The surface this nanobody covers is formed by several loops and a neighbouring helix on a bacterial phosphotyrosine protein phosphatase I domain-containing protein. It mixes basic and acidic side chains with a tryptophan and a proline. All structures and binding outcomes here are computed, not measured.

Target: MNLMLNGLTNSKDTFSIQSRWFSQGGYFPPFLIFMNALFICSRNQWRSPTAETVFRRYPNVQARSAGTSPNARHTVSINDIAWADKIFVMEQKHKSRLQAQFPRALQYKEMIVLDIPDDYRYMDEELIEILKESVEPYLSR

Starting nanobody: QVQLVESGGGLVQVGGSLRLSCVVSGSDFSLDDVGWYRQAPGKRREMVADIDPTDFEVYAGSVKGRFTISRDNAKKTSYLQMNNVKPEDTGVYYCRLEEGLSYWGQGTQVTVSS

Folding the sequences together gives this model.
Amino acid sequence: MNLMLNGLTNSKDTFSIQSRWFSQGGYFPPFLIFMNALFICSRNQWRSPTAETVFRRYPNVQARSAGTSPNARHTVSINDIAWADKIFVMEQKHKSRLQAQFPRALQYKEMIVLDIPDDYRYMDEELIEILKESVEPYLSR
Amino acid sequence: QVQLVESGGGLVQVGGSLRLSCVVSGSDFSLDDVGWYRQAPGKRREMVADIDPTDFEVYAGSVKGRFTISRDNAKKTSYLQMNNVKPEDTGVYYCRLEEGLSYWGQGTQVTVSS
């Protein structure tokens, strides 16, 4: 099986892994799927930065976080929405605000409401476990 | 300490109107999102409306066109104007302030009678 090299993948370890498998003469492994995950809460202070920190450690996951509030640490932009493959919002109101502000950019974006309450500070152990349980099913695809 | 006190609840006839107030103390208020939630017996607390510091309003579909949220930053107060109320609007209404974490009031009962 011949595989044309793609220069767009040269900065990622997945390309070198694929090349090594071909040189070993085995079955072509499935493509590693990269997921751009955007995590949204109101202020981008506790819940969404925790999600970003947790999930950026996952193989094949790129993570960003933002807030819906103009006073957030990083207010969500149209560039963030365009970058995302999946958008995880902590509460239904975040989904409603994003849809009102970015209706066209969100027209074909999957948006998941996690229903995680605003009860946790950054990297709280319970928050980390809830995030893993709630988000992981959407990342394995 | 951040405190929220709701008022204005009570008995209202179907199709009637009621105005709820939430007075906030211990916070700058003007920089924070403020919202109204409600809980009927045996049901989860649900969002009714939310208003951000730029006065951008969002509503639950079940109340859109009937309820209006507003804020008065000088009085550190949020209002929920409830018009054309229905029996399904019955519940305890809670004010929420997002000041990093969320702070909640104790709630005010609204009962819609036919």

Numbering runs sequentially along each chain, not by an antibody scheme. Each variant is built on, and compared with, the best design so far.

Problem: What happens when the binder changes aspartate 32 to phenylalanine in CDR1 and glutamate 98 to glutamine in CDR3?

Solution: Predicted affinity falls. Asp32 and Glu98 form salt bridges with the target's Arg43 and Lys93, respectively. Phe32 only rests against that arginine, and Gln98 hydrogen-bonds to the lysine. Neutral side chains may suit these basic partners less well.

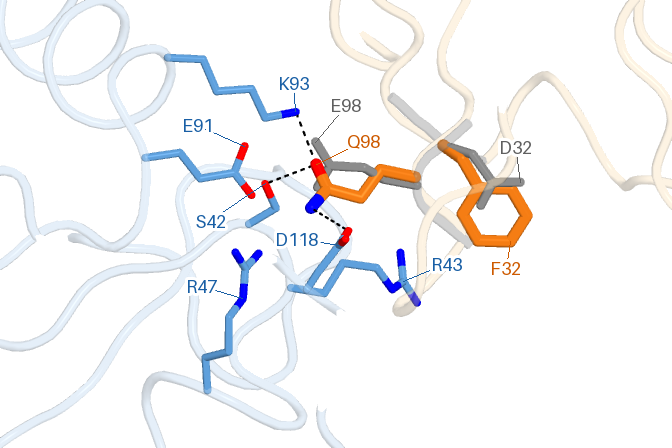
Glutamate 98 to glutamine and aspartate 32 to phenylalanine, with old side chains gray, new ones orange, and target residues, including Arg43 and Lys93, blue. Here and below, any dashes link polar atoms that lie close in one sampled model; the text counts only contacts that most of the models share.

Problem: How does the binder fare with threonine 54 to proline in CDR2 and leucine 101 to histidine in CDR3?

Solution: It is predicted to bind far more weakly. Thr54 originally lies against the target's Pro70, and Leu101 against the target's Trp46. The variant cannot be placed reliably, so its contacts are unknown.

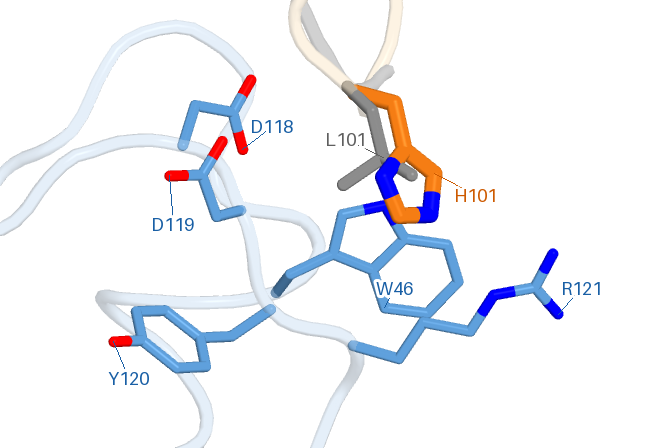
Leucine 101 to histidine, near target Trp46 and Asp118 through Arg121.

Problem: What follows from aspartate 52 to glutamate in CDR2 and glycine 100 to arginine in CDR3?

Solution: The variant underperforms in silico. Glu52 keeps the salt bridge to the target's Arg97, and Arg100, like the glycine, only grazes the target. Binder Thr54 loses contact with target Pro70, perhaps because the longer acid shifts CDR2.

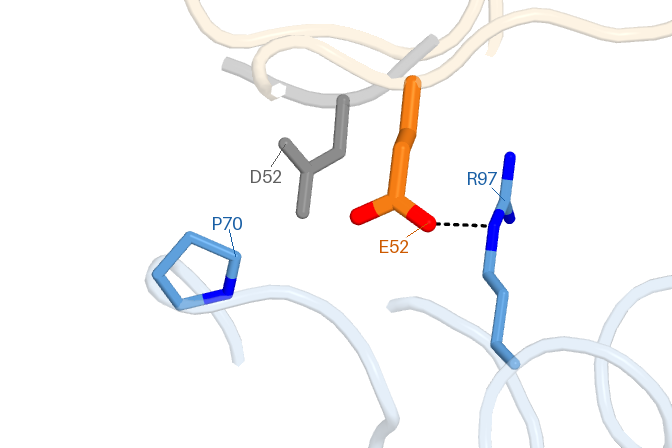
Aspartate 52 to glutamate, beside target Pro70 and Arg97.

Problem: Within CDR1, what is the effect of leucine 31 to serine with aspartate 33 to tyrosine?

Solution: The calculation strongly disfavors the pair. Beforehand, Leu31 hydrogen-bonds through its backbone to the target's Asn71, and Asp33 pairs with the target's Lys93. No dependable pose emerges afterwards, so poor accommodation of the bulky tyrosine is only a guess.

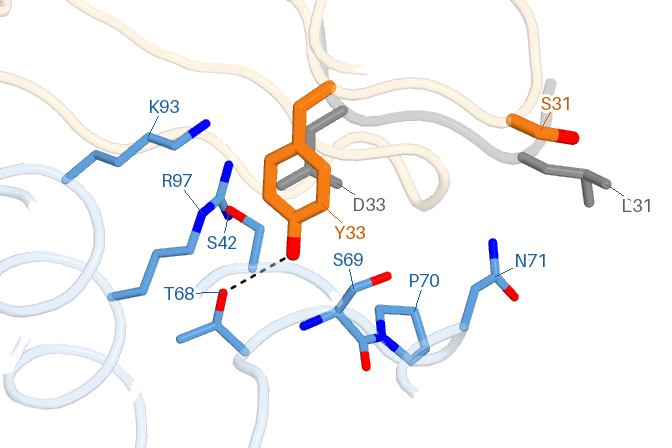
Aspartate 33 to tyrosine and leucine 31 to serine, near target Ser69, Asn71 and Lys93.

Problem: What do leucine 31 to lysine and glutamate 98 to aspartate do together?

Solution: Predicted affinity rises, and both substitutions are carried forward. Lys31 keeps the backbone bond to the target's Asn71. Asp98 retains the glutamate's bonds to target Ser42 and Lys93 but no longer sits close to target Glu91, so the shorter acid plausibly eases repulsion. Binder Arg96 also gains a salt bridge to target Asp118.

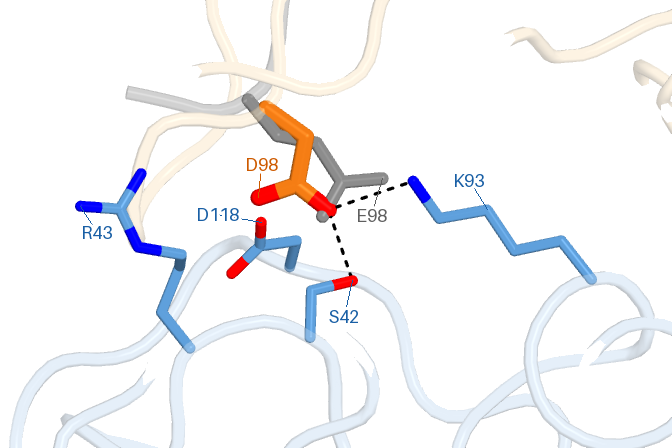
Glutamate 98 to aspartate, among target Ser42, Lys93 and Asp118.

Problem: How does the design respond to glycine 100 to arginine and serine 102 to asparagine, both in CDR3?

Solution: The modelled interaction gets much stronger, making this the best design so far. Gly100 only brushes the target, while Ser102 hydrogen-bonds to its Asp118; neither replacement holds a lasting contact. Elsewhere, the binder's Lys31 backbone, Asp33 and Tyr37 gain hydrogen bonds to target Arg43, Ser69 and Lys93, respectively, while binder Asp32 and Asp33 lose their salt bridges. The benefit may come indirectly from a resettled interface, and neither substitution can be credited alone.

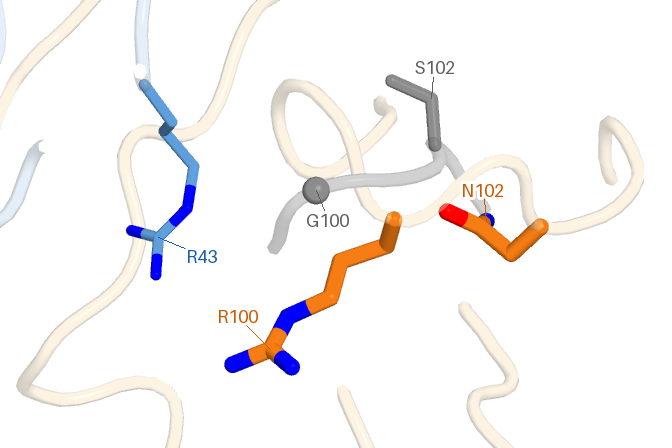
Glycine 100 to arginine and serine 102 to asparagine, with target Arg43 and the old binder laid onto the new pose.

Problem: What comes of aspartate 98 to leucine with leucine 101 to glycine?

Solution: Predicted affinity falls sharply. In the best design so far, Asp98 bonds to target Ser42 and Lys93, and Leu101 nestles against target Trp46, Asp119, Tyr120 and Arg121. The variant has no trustworthy pose, possibly because a charge pair and a packing side chain vanish together.

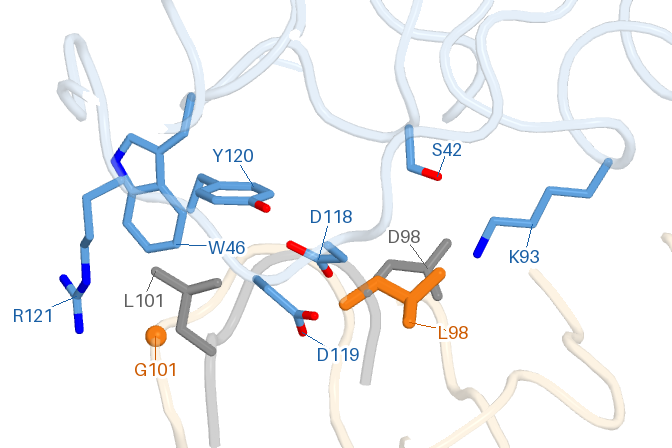
Aspartate 98 to leucine and leucine 101 to glycine, with target Ser42, Trp46, Lys93 and Tyr120.

Problem: What about valine 58 to alanine in CDR2, with leucine 101 to methionine?

Solution: This variant underperforms by a wide margin in silico. Val58 touches target Lys93 and Arg97, whereas alanine reaches only the lysine. Met101 gives up the leucine's packing and merely skims target Asp118, suggesting that hydrophobicity without the same shape is insufficient.

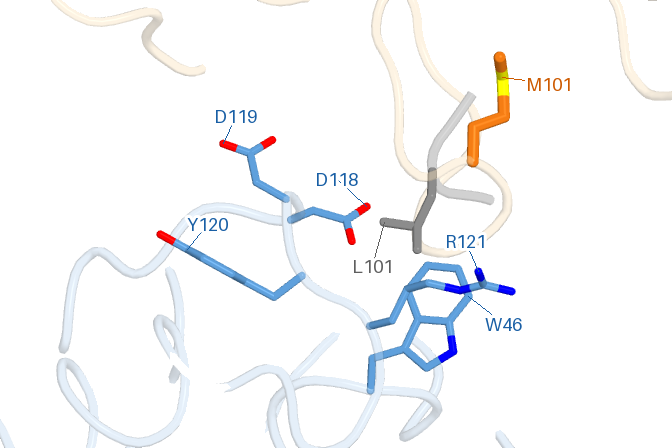
Leucine 101 to methionine, near target Trp46, Asp118 and Tyr120.

Problem: How do aspartate 33 to threonine and, in CDR2, phenylalanine 56 to tyrosine affect the design?

Solution: The modelled interaction gets much weaker. Tyr56 lies against target Arg97 and Ala100 just as phenylalanine does, but Thr33 loses the hydrogen bond to target Ser69. The binder's Lys31 backbone also lets go of target Arg43, which regains its salt bridge to binder Asp32. This hints at a disturbed CDR1, without clearing the tyrosine.

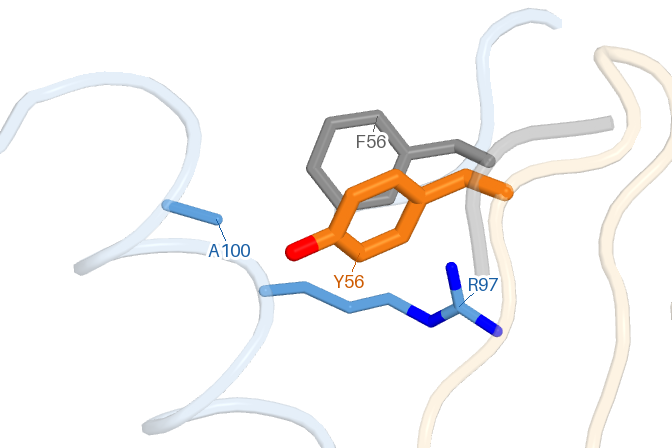
Phenylalanine 56 to tyrosine, beside target Arg97 and Ala100.

Problem: What results from lysine 31 to leucine and aspartate 98 to glutamate, which restore two starting residues?

Solution: The binder is predicted to bind more weakly. Leu31 keeps the backbone bonds to target Arg43 and Asn71. Glu98 still pairs with target Lys93, but loses target Ser42 and approaches the target's Glu91 and Asp118, again suggesting repulsion of the longer acid.

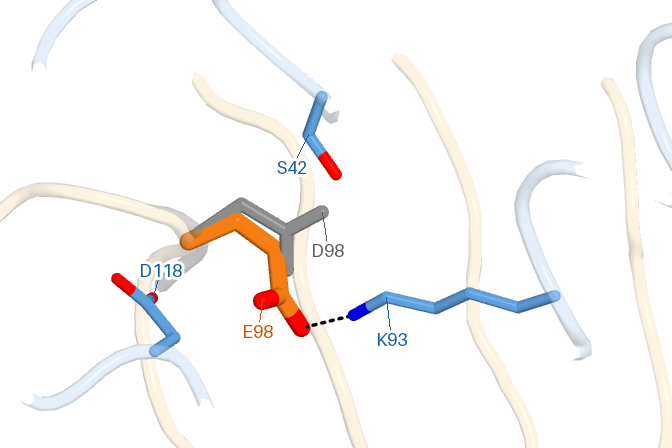
Aspartate 98 to glutamate, among target Ser42, Lys93 and Asp118.

Problem: Where does phenylalanine 56 to tyrosine lead when paired with leucine 101 to proline?

Solution: Predicted affinity drops steeply. Tyr56 again preserves the ring's contacts. Pro101 touches target Trp46 and Asp119 but misses the leucine's other target partners, Tyr120 and Arg121, and may also constrain the loop.

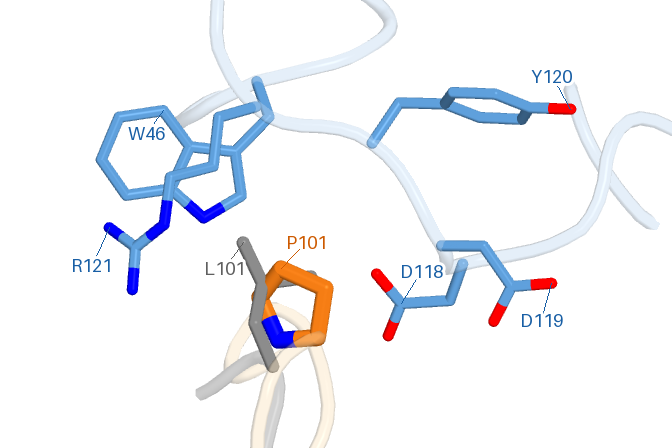
Leucine 101 to proline, with target Trp46, Asp119, Tyr120 and Arg121.

Problem: What is the outcome of valine 58 to aspartate with glutamate 99 to aspartate in CDR3?

Solution: The pair is disfavored by the calculation. Asp58 trades packing against target Arg97 for a hydrogen bond to target Ser96. Glu99 hydrogen-bonds to the target's backbone at Ser42, Arg43 and Gln45 and forms a salt bridge with its Arg47. Asp99 keeps that bridge but loses target Cys41 and Gln45 and lies near the like charge of target Asp118, so it may be too short.

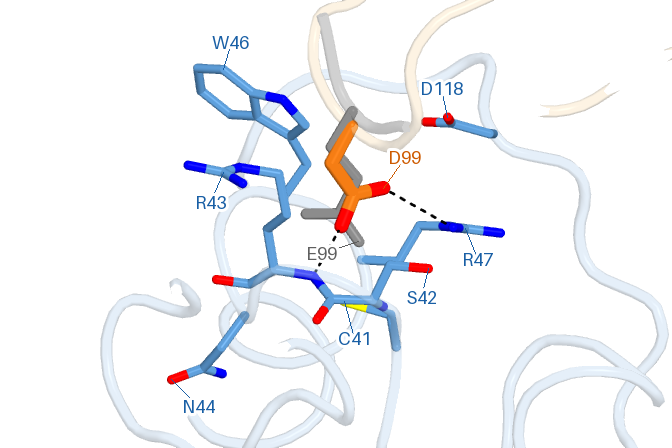
Glutamate 99 to aspartate, with target Cys41, Ser42, Arg43, Arg47 and Asp118.

Problem: What happens with aspartate 52 to lysine and aspartate 98 to glutamate?

Solution: Far weaker binding is predicted. The original aspartates pair with target Arg97 and Lys93, respectively. The variant's placement is uncertain, but a lysine facing that arginine would probably turn attraction into repulsion.

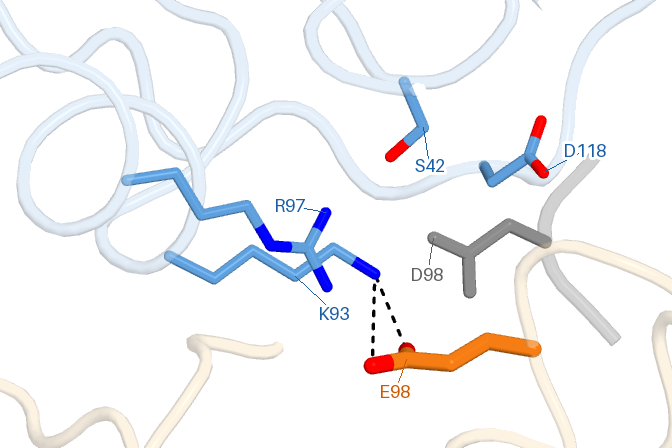
Aspartate 98 to glutamate, with target Ser42, Lys93, Arg97 and Asp118.

Problem: How does the binder respond to valine 58 to proline and, in CDR3, arginine 96 to glycine?

Solution: It underperforms heavily in silico. Pro58 keeps the valine's contact with target Lys93 but not target Arg97. Arg96 bonds to the target's Asp118 backbone and pairs with its Asp119, whereas glycine makes no lasting contact. Either loss could matter.

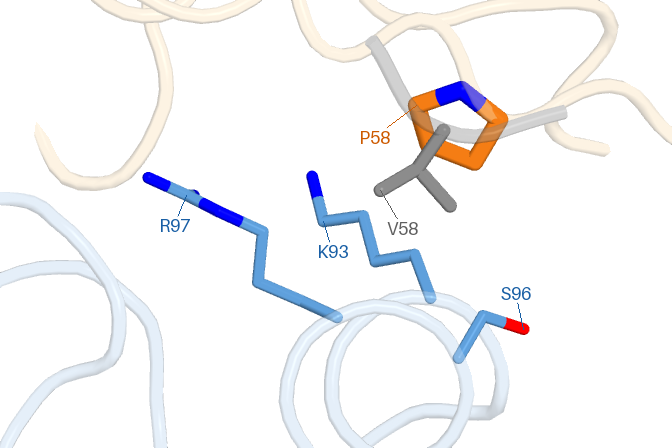
Valine 58 to proline, near target Lys93, Ser96 and Arg97.

Problem: What do glutamate 99 to aspartate and leucine 101 to isoleucine produce?

Solution: The modelled interaction gets weaker. Asp99 loses hydrogen bonds to the target's backbone at Ser42 and Gln45, and Ile101 forfeits the leucine's packing, only grazing target Asp118. Even conservative changes of length or branching appear to matter here.

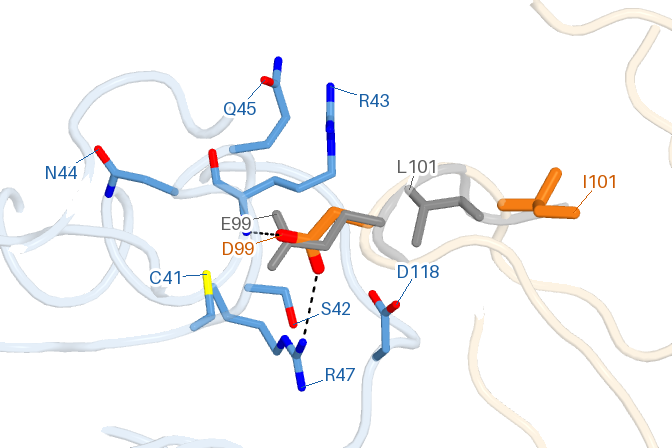
Glutamate 99 to aspartate and leucine 101 to isoleucine, with target Ser42, Gln45, Arg47 and Asp118.

The best design overall carries leucine 31 to lysine, glutamate 98 to aspartate, glycine 100 to arginine and serine 102 to asparagine. It is predicted to bind far more tightly than the start.

Final nanobody: QVQLVESGGGLVQVGGSLRLSCVVSGSDFSKDDVGWYRQAPGKRREMVADIDPTDFEVYAGSVKGRFTISRDNAKKTSYLQMNNVKPEDTGVYYCRLDERLNYWGQGTQVTVSS

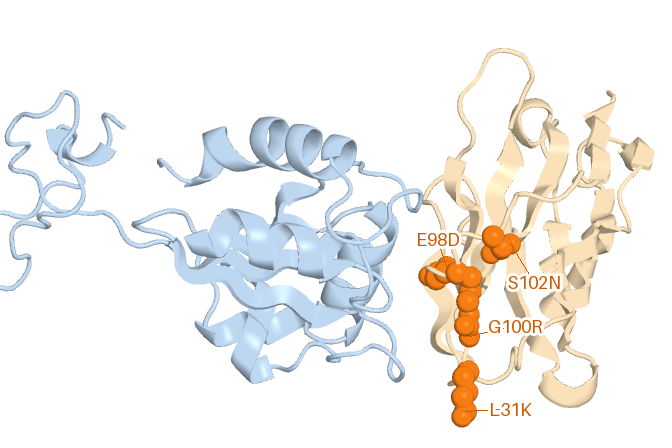
The final complex, with the target pale blue, the binder pale orange and side chains that differ from the start as orange spheres.

Because the substitutions come in pairs, preferences at single positions are inferences. In CDR3, the predictions favor a short acid at 98 for target Ser42 and Lys93, a longer acid at 99 reaching the target loop that leads into Arg47, leucine at 101 against target Trp46 and Tyr120, and arginine at 96 facing target Asp119. Binder Arg100 and Asn102 are favored together despite lacking stable contacts.

Elsewhere, the predictions favor aspartate at 33 for target Ser69, and aspartate at 52, phenylalanine at 56 and valine at 58 around target Arg97. They disfavor variants that remove or reverse these charges, swap the lengths of the acids at 98 and 99, or reshape the packing side chains at 58 and 101.